# Designing a minibinder for a CopG domain protein

The target was a ribbon-helix-helix protein CopG domain-containing protein from Cyanophyceae.

Target sequence: MRHKQITVRLDAKLYGQLQRWQVQQGCSSLSEAIRRLLQQSLQPTEMTCPTVLQRLSTLEQQVAALERQLRPPQPTLETLTIPELERLNRPQLVALARDLGIYSYKLNNPALRQAIWAAKQAIYGQGQQ

Starting binder: SIFRRLAREAMRIYRESKGKITRKEFERKFERVLKAKGFPFSKAQIRAFIRAFWIFLQLIKNN

A model of the two together, with the target as the first chain:
Amino acid sequence: MRHKQITVRLDAKLYGQLQRWQVQQGCSSLSEAIRRLLQQSLQPTEMTCPTVLQRLSTLEQQVAALERQLRPPQPTLETLTIPELERLNRPQLVALARDLGIYSYKLNNPALRQAIWAAKQAIYGQGQQ
Amino acid sequence: SIFRRLAREAMRIYRESKGKITRKEFERKFERVLKAKGFPFSKAQIRAFIRAFWIFLQLIKNN
Repeated sequence: MRHKQITVRLDAKLYGQLQRWQVQQGCSSLSEAIRRLLQQSLQPTEMTCPTVLQRLSTLEQQVAALERQLRPPQPTLETLTIPELERLNRPQLVALARDLGIYSYKLNNPALRQAIWAAKQAIYGQGQQ
Repeated sequence: SIFRRLAREAMRIYRESKGKITRKEFERKFERVLKAKGFPFSKAQIRAFIRAFWIFLQLIKNN
């Protein structure tokens, strides 16, 4: 007496949909197909609104970690060397210059490097030069 | 960053002068503005900043 039996009427459209689903899933009987559908429908979905937000947060953290691993570390101004400064591309030079408040679209990369280096020396170069 | 805040104030003074200010006049005006706004910088700090900022202005001017 572990199993309970119910009898329900299905319209022809719903019955046909259930038969198509049975074949698609490989169920041996219509009763098995119904059982699987009820189990799926009565279980809490993993895609509830809070779960989606949690998955998005996890993905954002994973993307940020990968970007950090693939991107070379941003040099700090204090430890910046001339060889490092010469290797920086324009987006990196612009970011440093904007953070220092000395960016202009009129400056080419050599000029940006000169301005950034002068700012570094003003901040960290006291007494050595 | 503190340098960025100084650069913002310095650029304001430079724009108001329409580029017709000497380094000495700029230095005096910048020091006066910083004192009036209560920024706690030593003269040495202000001069070091002005040296770097003036290089930046010359780079803009020459481009």

None of these binders was made or assayed; all structures and effects on binding are predictions.

## Helices 1 and 3 of the binder

Round 1 changed binder Ala44 to Gly, Ile60 to Leu and Asn63 to Arg. Ile60 had rested on target Ser104, while the other two only grazed the target. Predicted affinity was far lower, and the variant could not be placed reliably. Glycine may have destabilized helix 3, but the three effects could not be separated.

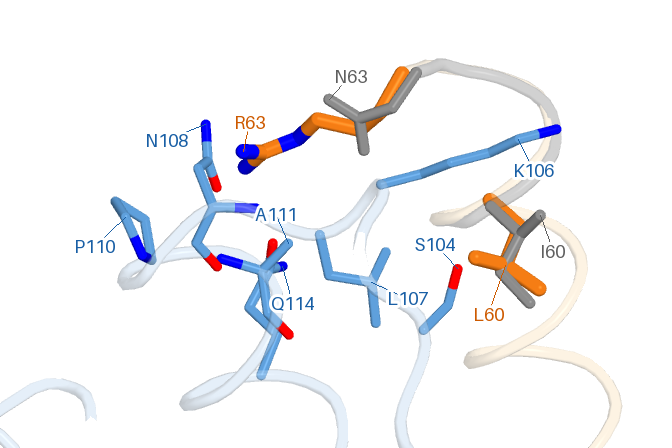
Ile60 to Leu and Asn63 to Arg, overlaid on the earlier pose near target Ser104 and Leu107, with old side chains gray, new ones orange and target residues blue. Dashes in these pictures mark polar contacts in a single prediction; the text counts only contacts that most of the models share.

In round 2, binder Ala7, which lay against target Gly101, went to Ser, and Arg8, with no lasting contact, to Lys. The pair was predicted to be advantageous and entered the working design. Ser7 stayed against Gly101 and added a hydrogen bond to the backbone of target Leu100. A small hydroxyl group probably suited this exposed stretch of backbone, although Lys8 may have contributed.

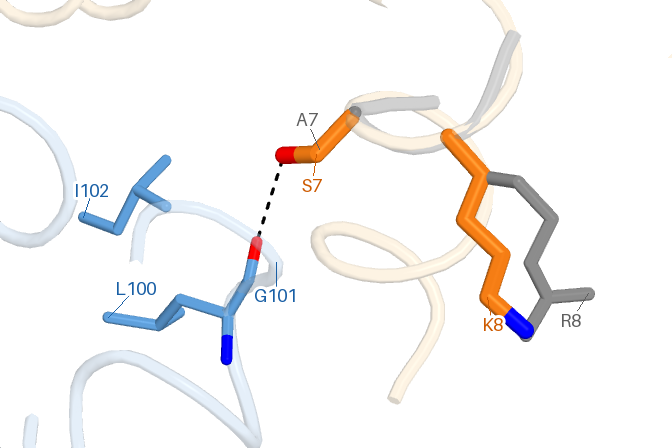
Ala7 to Ser and Arg8 to Lys, with target Leu100, Gly101 and Ile102.

Round 3 took binder Arg51 to Gln and Phe56 to Arg. Only Phe56 had steady partners, target Ile102, Tyr103 and Leu107. The substitutions were predicted to be severely damaging. No dependable complex emerged, plausibly because a charged group had replaced a ring on a hydrophobic patch.

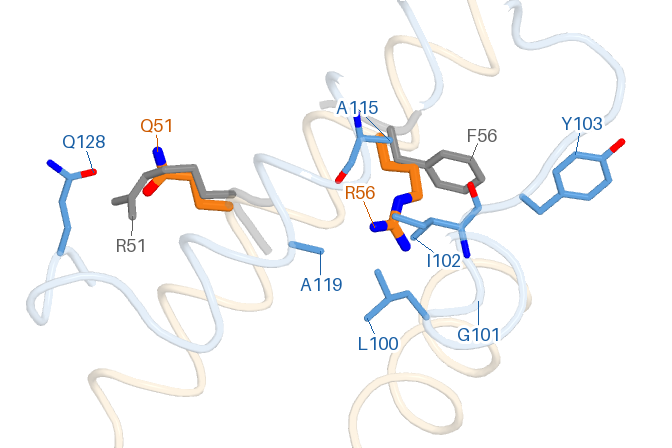
Phe56 to Arg and Arg51 to Gln, overlaid on the earlier pose with target Ile102 and Tyr103.

Round 4 changed binder Ser1 to Pro and Leu59 to Lys. Ser1 had hydrogen-bonded to the backbone of target Asp99, and Leu59 had covered target Ala111, Gln114 and Ala115. Predicted affinity fell sharply, leaving the binding geometry uncertain. Lysine likely suited the alanine-rich surface poorly, and proline also lacks serine's hydroxyl.

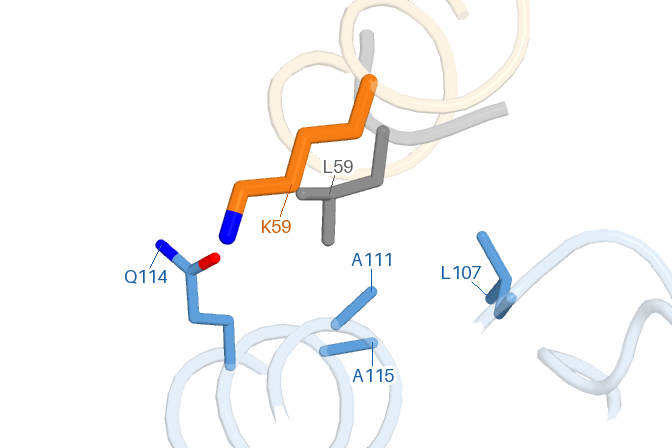
Leu59 to Lys, overlaid on the earlier pose near target Ala111, Gln114 and Ala115.

Round 5 combined Glu16 to Arg, outside the binder's contact surface, with Ile60 to Leu, at the contact with target Ser104. Predicted affinity was higher, and both were kept. Leu60 now met target Leu107, and binder Phe53 gained contact with target Ile102. Better hydrophobic packing was a plausible cause, though Arg16 was not tested separately. Leu60 thus seemed an unlikely culprit in round 1.

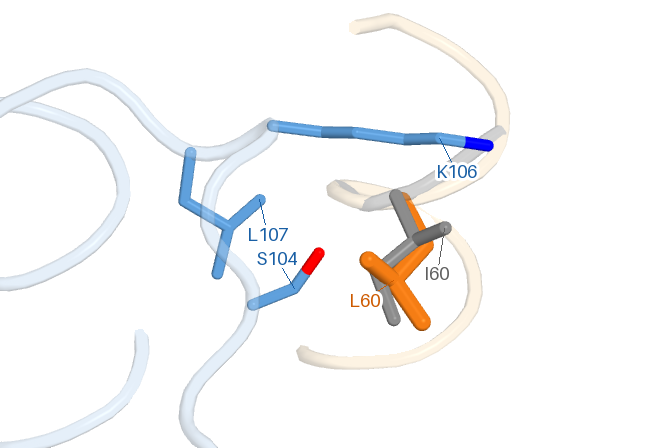
Ile60 to Leu beside target Ser104, Lys106 and Leu107.

## Along the target's alanine-rich helix and neighboring loop

In round 6, binder Val33 went to Ala and Ala48 to Arg. Val33 had no steady partner on the target; Ala48 had touched target Ala122. The pair was predicted to be tolerated, with no clear gain, so the working design stood. Arg48 formed a hydrogen bond to the Ala122 backbone, showing that a new bond need not raise predicted affinity.

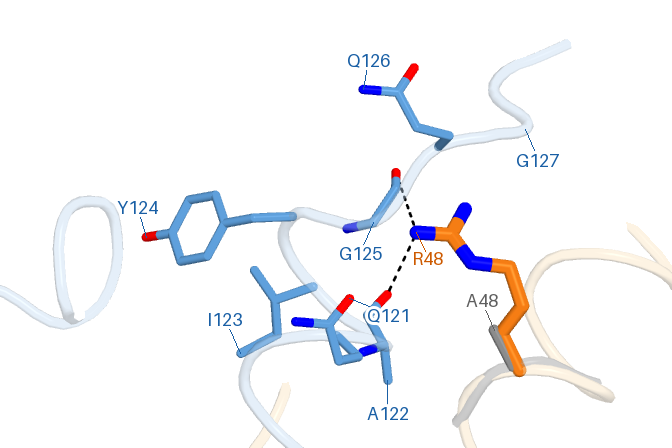
Ala48 to Arg near target Gln121, Ala122 and Gly125.

Round 7 returned binder Ser7 to Ala and changed Ile55 to Gln. Ser7 had engaged target Leu100 and Gly101, and Ile55 had sat on target Ala118. Predicted affinity was much lower, with no trustworthy placement. Because the starting binder had docked with Ala7, suspicion fell mainly on the polar glutamine facing a nonpolar surface.

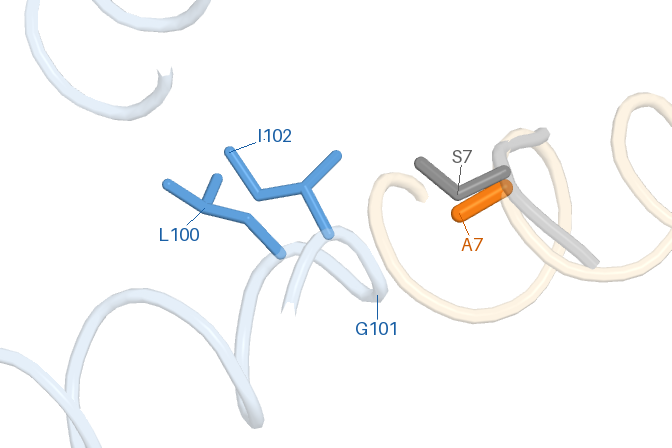
Ser7 to Ala, overlaid on the earlier pose near target Leu100 and Gly101.

Round 8 changed binder Phe56 to Met, Leu60 to Phe and Asn63 to Arg. Phe56 and Leu60 had shared target Leu107, with Phe56 also reaching target Ile102; Asn63 made only glancing contact. The set was predicted to be highly damaging, and the complex was poorly defined. Reshaping neighboring hydrophobic residues together may have spoiled their fit, though Arg63, also present in round 1, remained suspect.

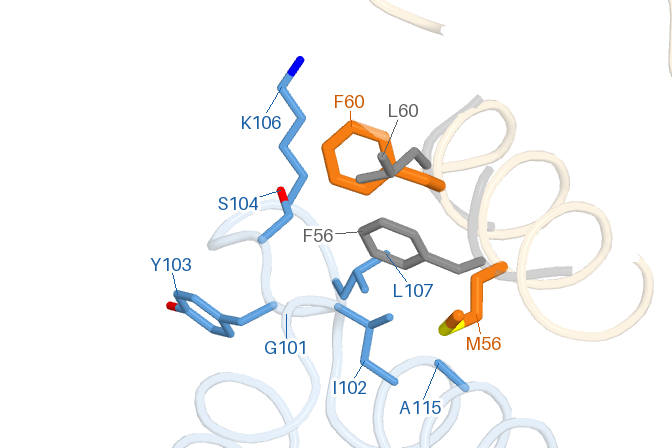
Phe56 to Met and Leu60 to Phe, overlaid on the earlier pose near target Ile102 and Leu107.

Round 9 took binder Ala44 to Glu, Leu57 to Ile and Asn63 to Gln. The first two had no persistent contacts, and Asn63 had brushed target Lys106, Leu107, Asn108 and Ala111. Predicted affinity rose, and all three joined the working design. Gln63 settled against Lys106 and Leu107, perhaps through its extra methylene, and binder Phe49 met target Ala122. The hydrogen bond from binder Ser7 moved to the backbone of target Gly101, while binder Ser1 and Arg4 released target Asp99. No single substitution could be credited.

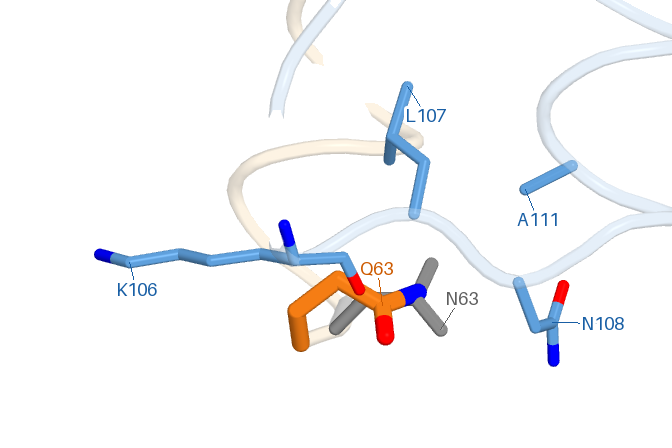
Asn63 to Gln beside target Lys106, Leu107, Asn108 and Ala111.

Round 10 changed binder Ala48 to Arg, Arg51 to Gln and Ile55 to Val. Ala48 and Ile55 had contacted target Ala122 and Ala118, respectively; Arg51 had no regular partner. Predicted affinity was lower. Arg48 again bonded to the Ala122 backbone and Val55 still touched Ala118, but binder Phe49 lost its contact and binder Ser1, Arg4 and Ser7 reverted to their earlier partners. The bulkier arginine or shorter valine may have shifted the binder.

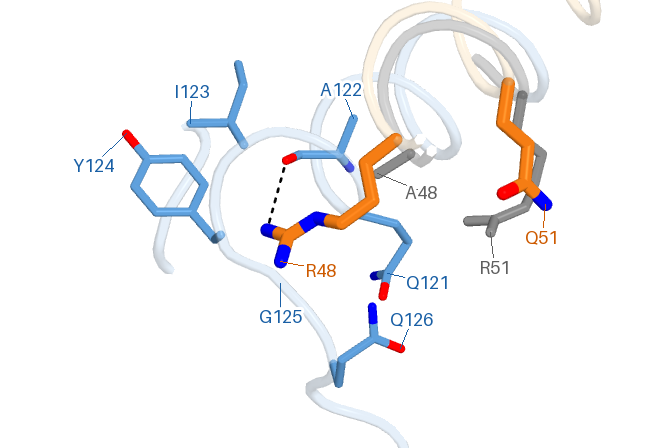
Ala48 to Arg and Arg51 to Gln, with target Gln121, Ala122 and Ile123.

In round 11, binder Ala52, facing target Ala118, went to Lys, and binder Leu60, on target Leu107, to Phe. Predicted affinity dropped steeply, and no convincing arrangement was found. An alanine-to-alanine contact probably left little room for lysine, but Phe60, shared with round 8, could also have been responsible.

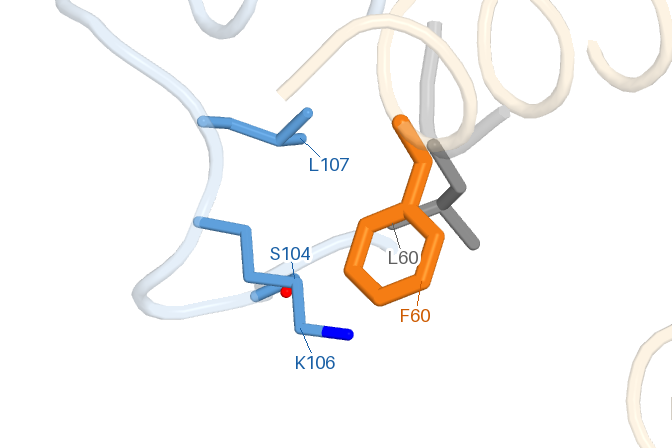
Leu60 to Phe, overlaid on the earlier pose near target Ser104, Lys106 and Leu107.

Round 12 changed binder Ala48 to Lys and Gln63 to Tyr. Ala48 had lain against target Ala122, and Gln63 against target Lys106 and Leu107. The pair was predicted to be strongly damaging. Yet Lys48 hydrogen-bonded to the backbone of target Gly125, and Tyr63 to target Asn108. Tyr63 left Leu107, however, and the contacts of binder Phe49, Ser1, Arg4 and Ser7 changed as in round 10. The lost packing may have outweighed the new bonds.

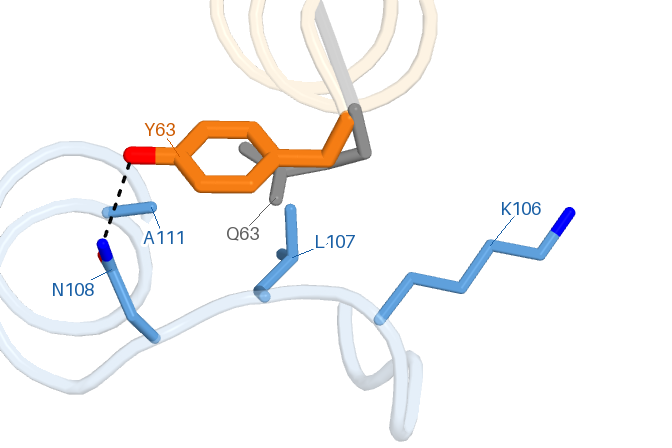
Gln63 to Tyr beside target Lys106, Leu107 and Asn108.

Round 13 paired Leu34 to Val, at a noncontacting site in binder helix 2, with Ala48 to Arg, opposite target Ala122. Predicted affinity was far lower, and the binder's position was unresolved. Since variants with Arg48 had docked before, Val34 may have disturbed the binder's own fold; valine favors helices less than leucine does.

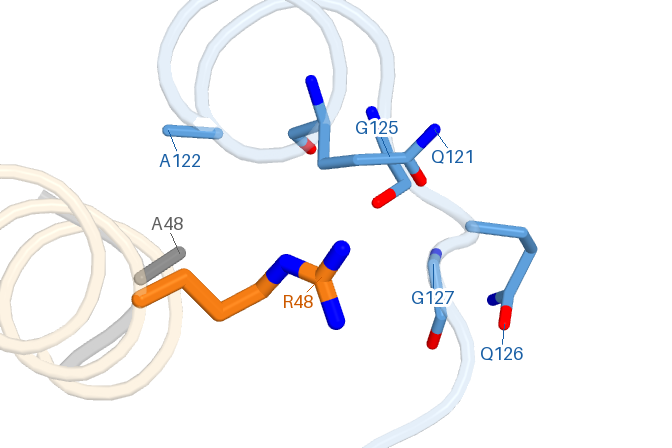
Ala48 to Arg, overlaid on the earlier pose near target Gln121 and Ala122.

## Around target Leu100 and the adjoining helix

Round 14 changed binder Phe3 to Trp and Arg4 to Glu. Both had touched target Leu100, and Phe3 also reached target Ala119 and Ile123. A large loss of affinity was predicted. Trp3 exchanged Ala119 for target Ala122, which binder Phe49 vacated, and Glu4 moved to target Gly101. The larger ring may have crowded the site, though the charge reversal could also have mattered.

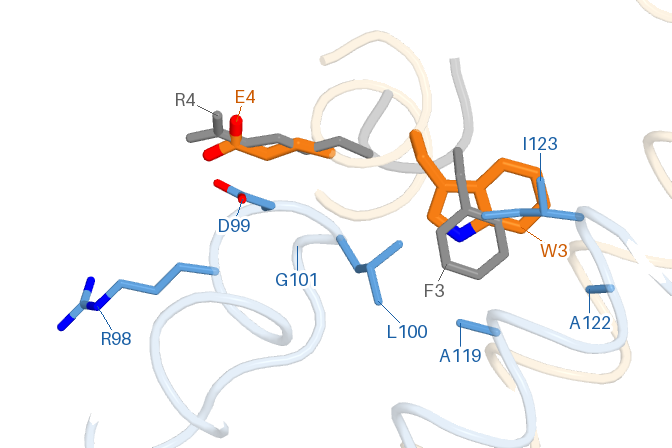
Phe3 to Trp and Arg4 to Glu, with target Leu100, Gly101, Ala122 and Ile123.

Round 15 took binder Phe3 to Met, Ala48 to Glu and Leu60 to Met. Phe3 had bridged target Leu100, Ala119 and Ile123, while the others touched target Ala122 and Leu107, respectively. Predicted affinity was much lower. Met3 retained only Ile123, Glu48 stayed on Ala122, Met60 shifted to target Ser104, and binder Arg4 lost Leu100. Thinner hydrophobic packing was the likely cost.

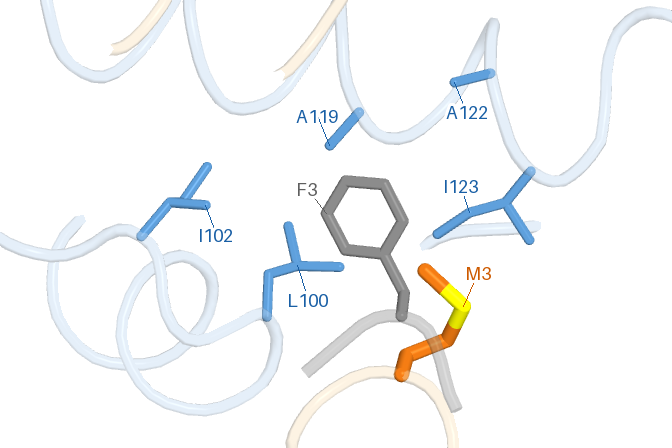
Phe3 to Met near target Leu100, Ala119 and Ile123.

In round 16, binder Arg4 went to Tyr and Phe56 to Met. Arg4 had leaned on target Leu100, and Phe56 on target Ile102 and Leu107. The substitutions were predicted to be very damaging. Tyr4 added target Gly101, while Met56 kept Ile102 but traded Leu107 for target Ala115 and Ala119. Contacts alone did not explain the loss, though a flexible chain may have been a poor replacement for the rigid ring.

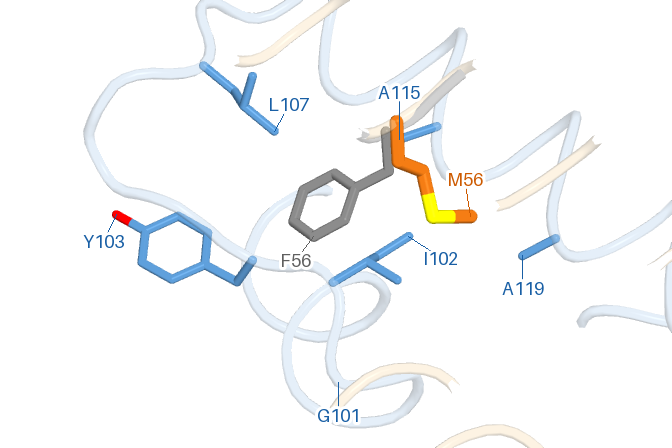
Phe56 to Met among target Ile102, Leu107, Ala115 and Ala119.

Round 17 changed binder Ser7 to Asn and Ala52 to Arg. Ser7 had bonded to the backbone of target Gly101, and Ala52 had abutted target Ala118. Predicted affinity fell far below that of the working design, and no reliable complex was obtained. Either larger side chain may have held the surfaces apart.

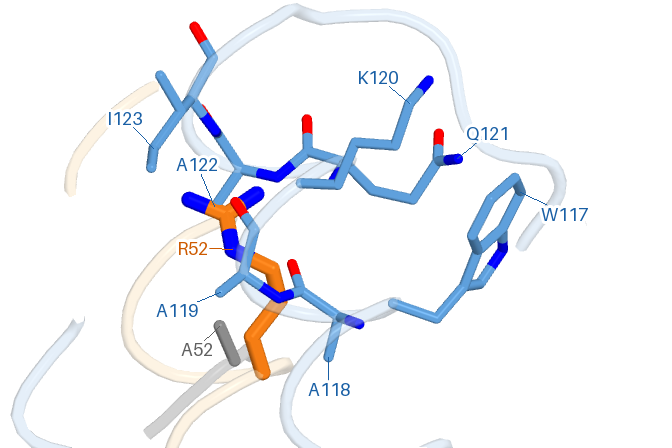
Ala52 to Arg, overlaid on the earlier pose near target Ala118 and Ala122.

## What the target asks of a binder

The best design was that of round 9, with far higher predicted affinity than the start and a confidently modelled interface. It carried Ala7 to Ser, Arg8 to Lys, Glu16 to Arg, Ala44 to Glu, Leu57 to Ile, Ile60 to Leu and Asn63 to Gln.

Final binder: SIFRRLSKEAMRIYRRSKGKITRKEFERKFERVLKAKGFPFSKEQIRAFIRAFWIFIQLLKNQ

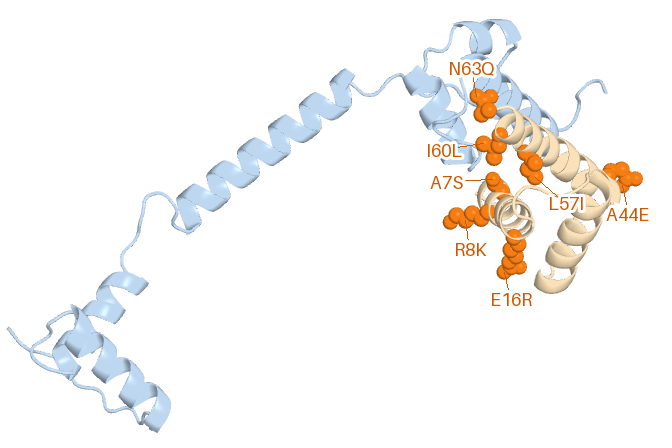
The final complex, with the target pale blue, the binder pale orange and side chains that differ from the start as orange spheres.

The predictions favored a largely hydrophobic binder face: phenylalanine at position 3 against target Leu100, Ala119 and Ile123, and at position 56 against target Ile102 and Leu107. Aliphatic Ile55 and Leu59 of the binder covered the target's alanine-rich helix, binder Phe49 met target Ala122, and binder Leu60 reached target Leu107. Small residues suited the close approaches, with alanine at binder positions 48 and 52 and serine at 7 to bond with the target backbone. At the edges, binder Arg4 rested on target Leu100, and binder Gln63 on target Lys106 and Leu107.

The predictions disfavored variants with charge at binder positions 52, 56 or 59, a polar residue at 55, or replacements for Phe3 or Phe56. Long side chains at 48 brought no predicted gain, even when they added hydrogen bonds. Because substitutions always came in groups, these preferences remain inferences, but together they favored preserving snug nonpolar packing and adding polar contacts only where that packing survived.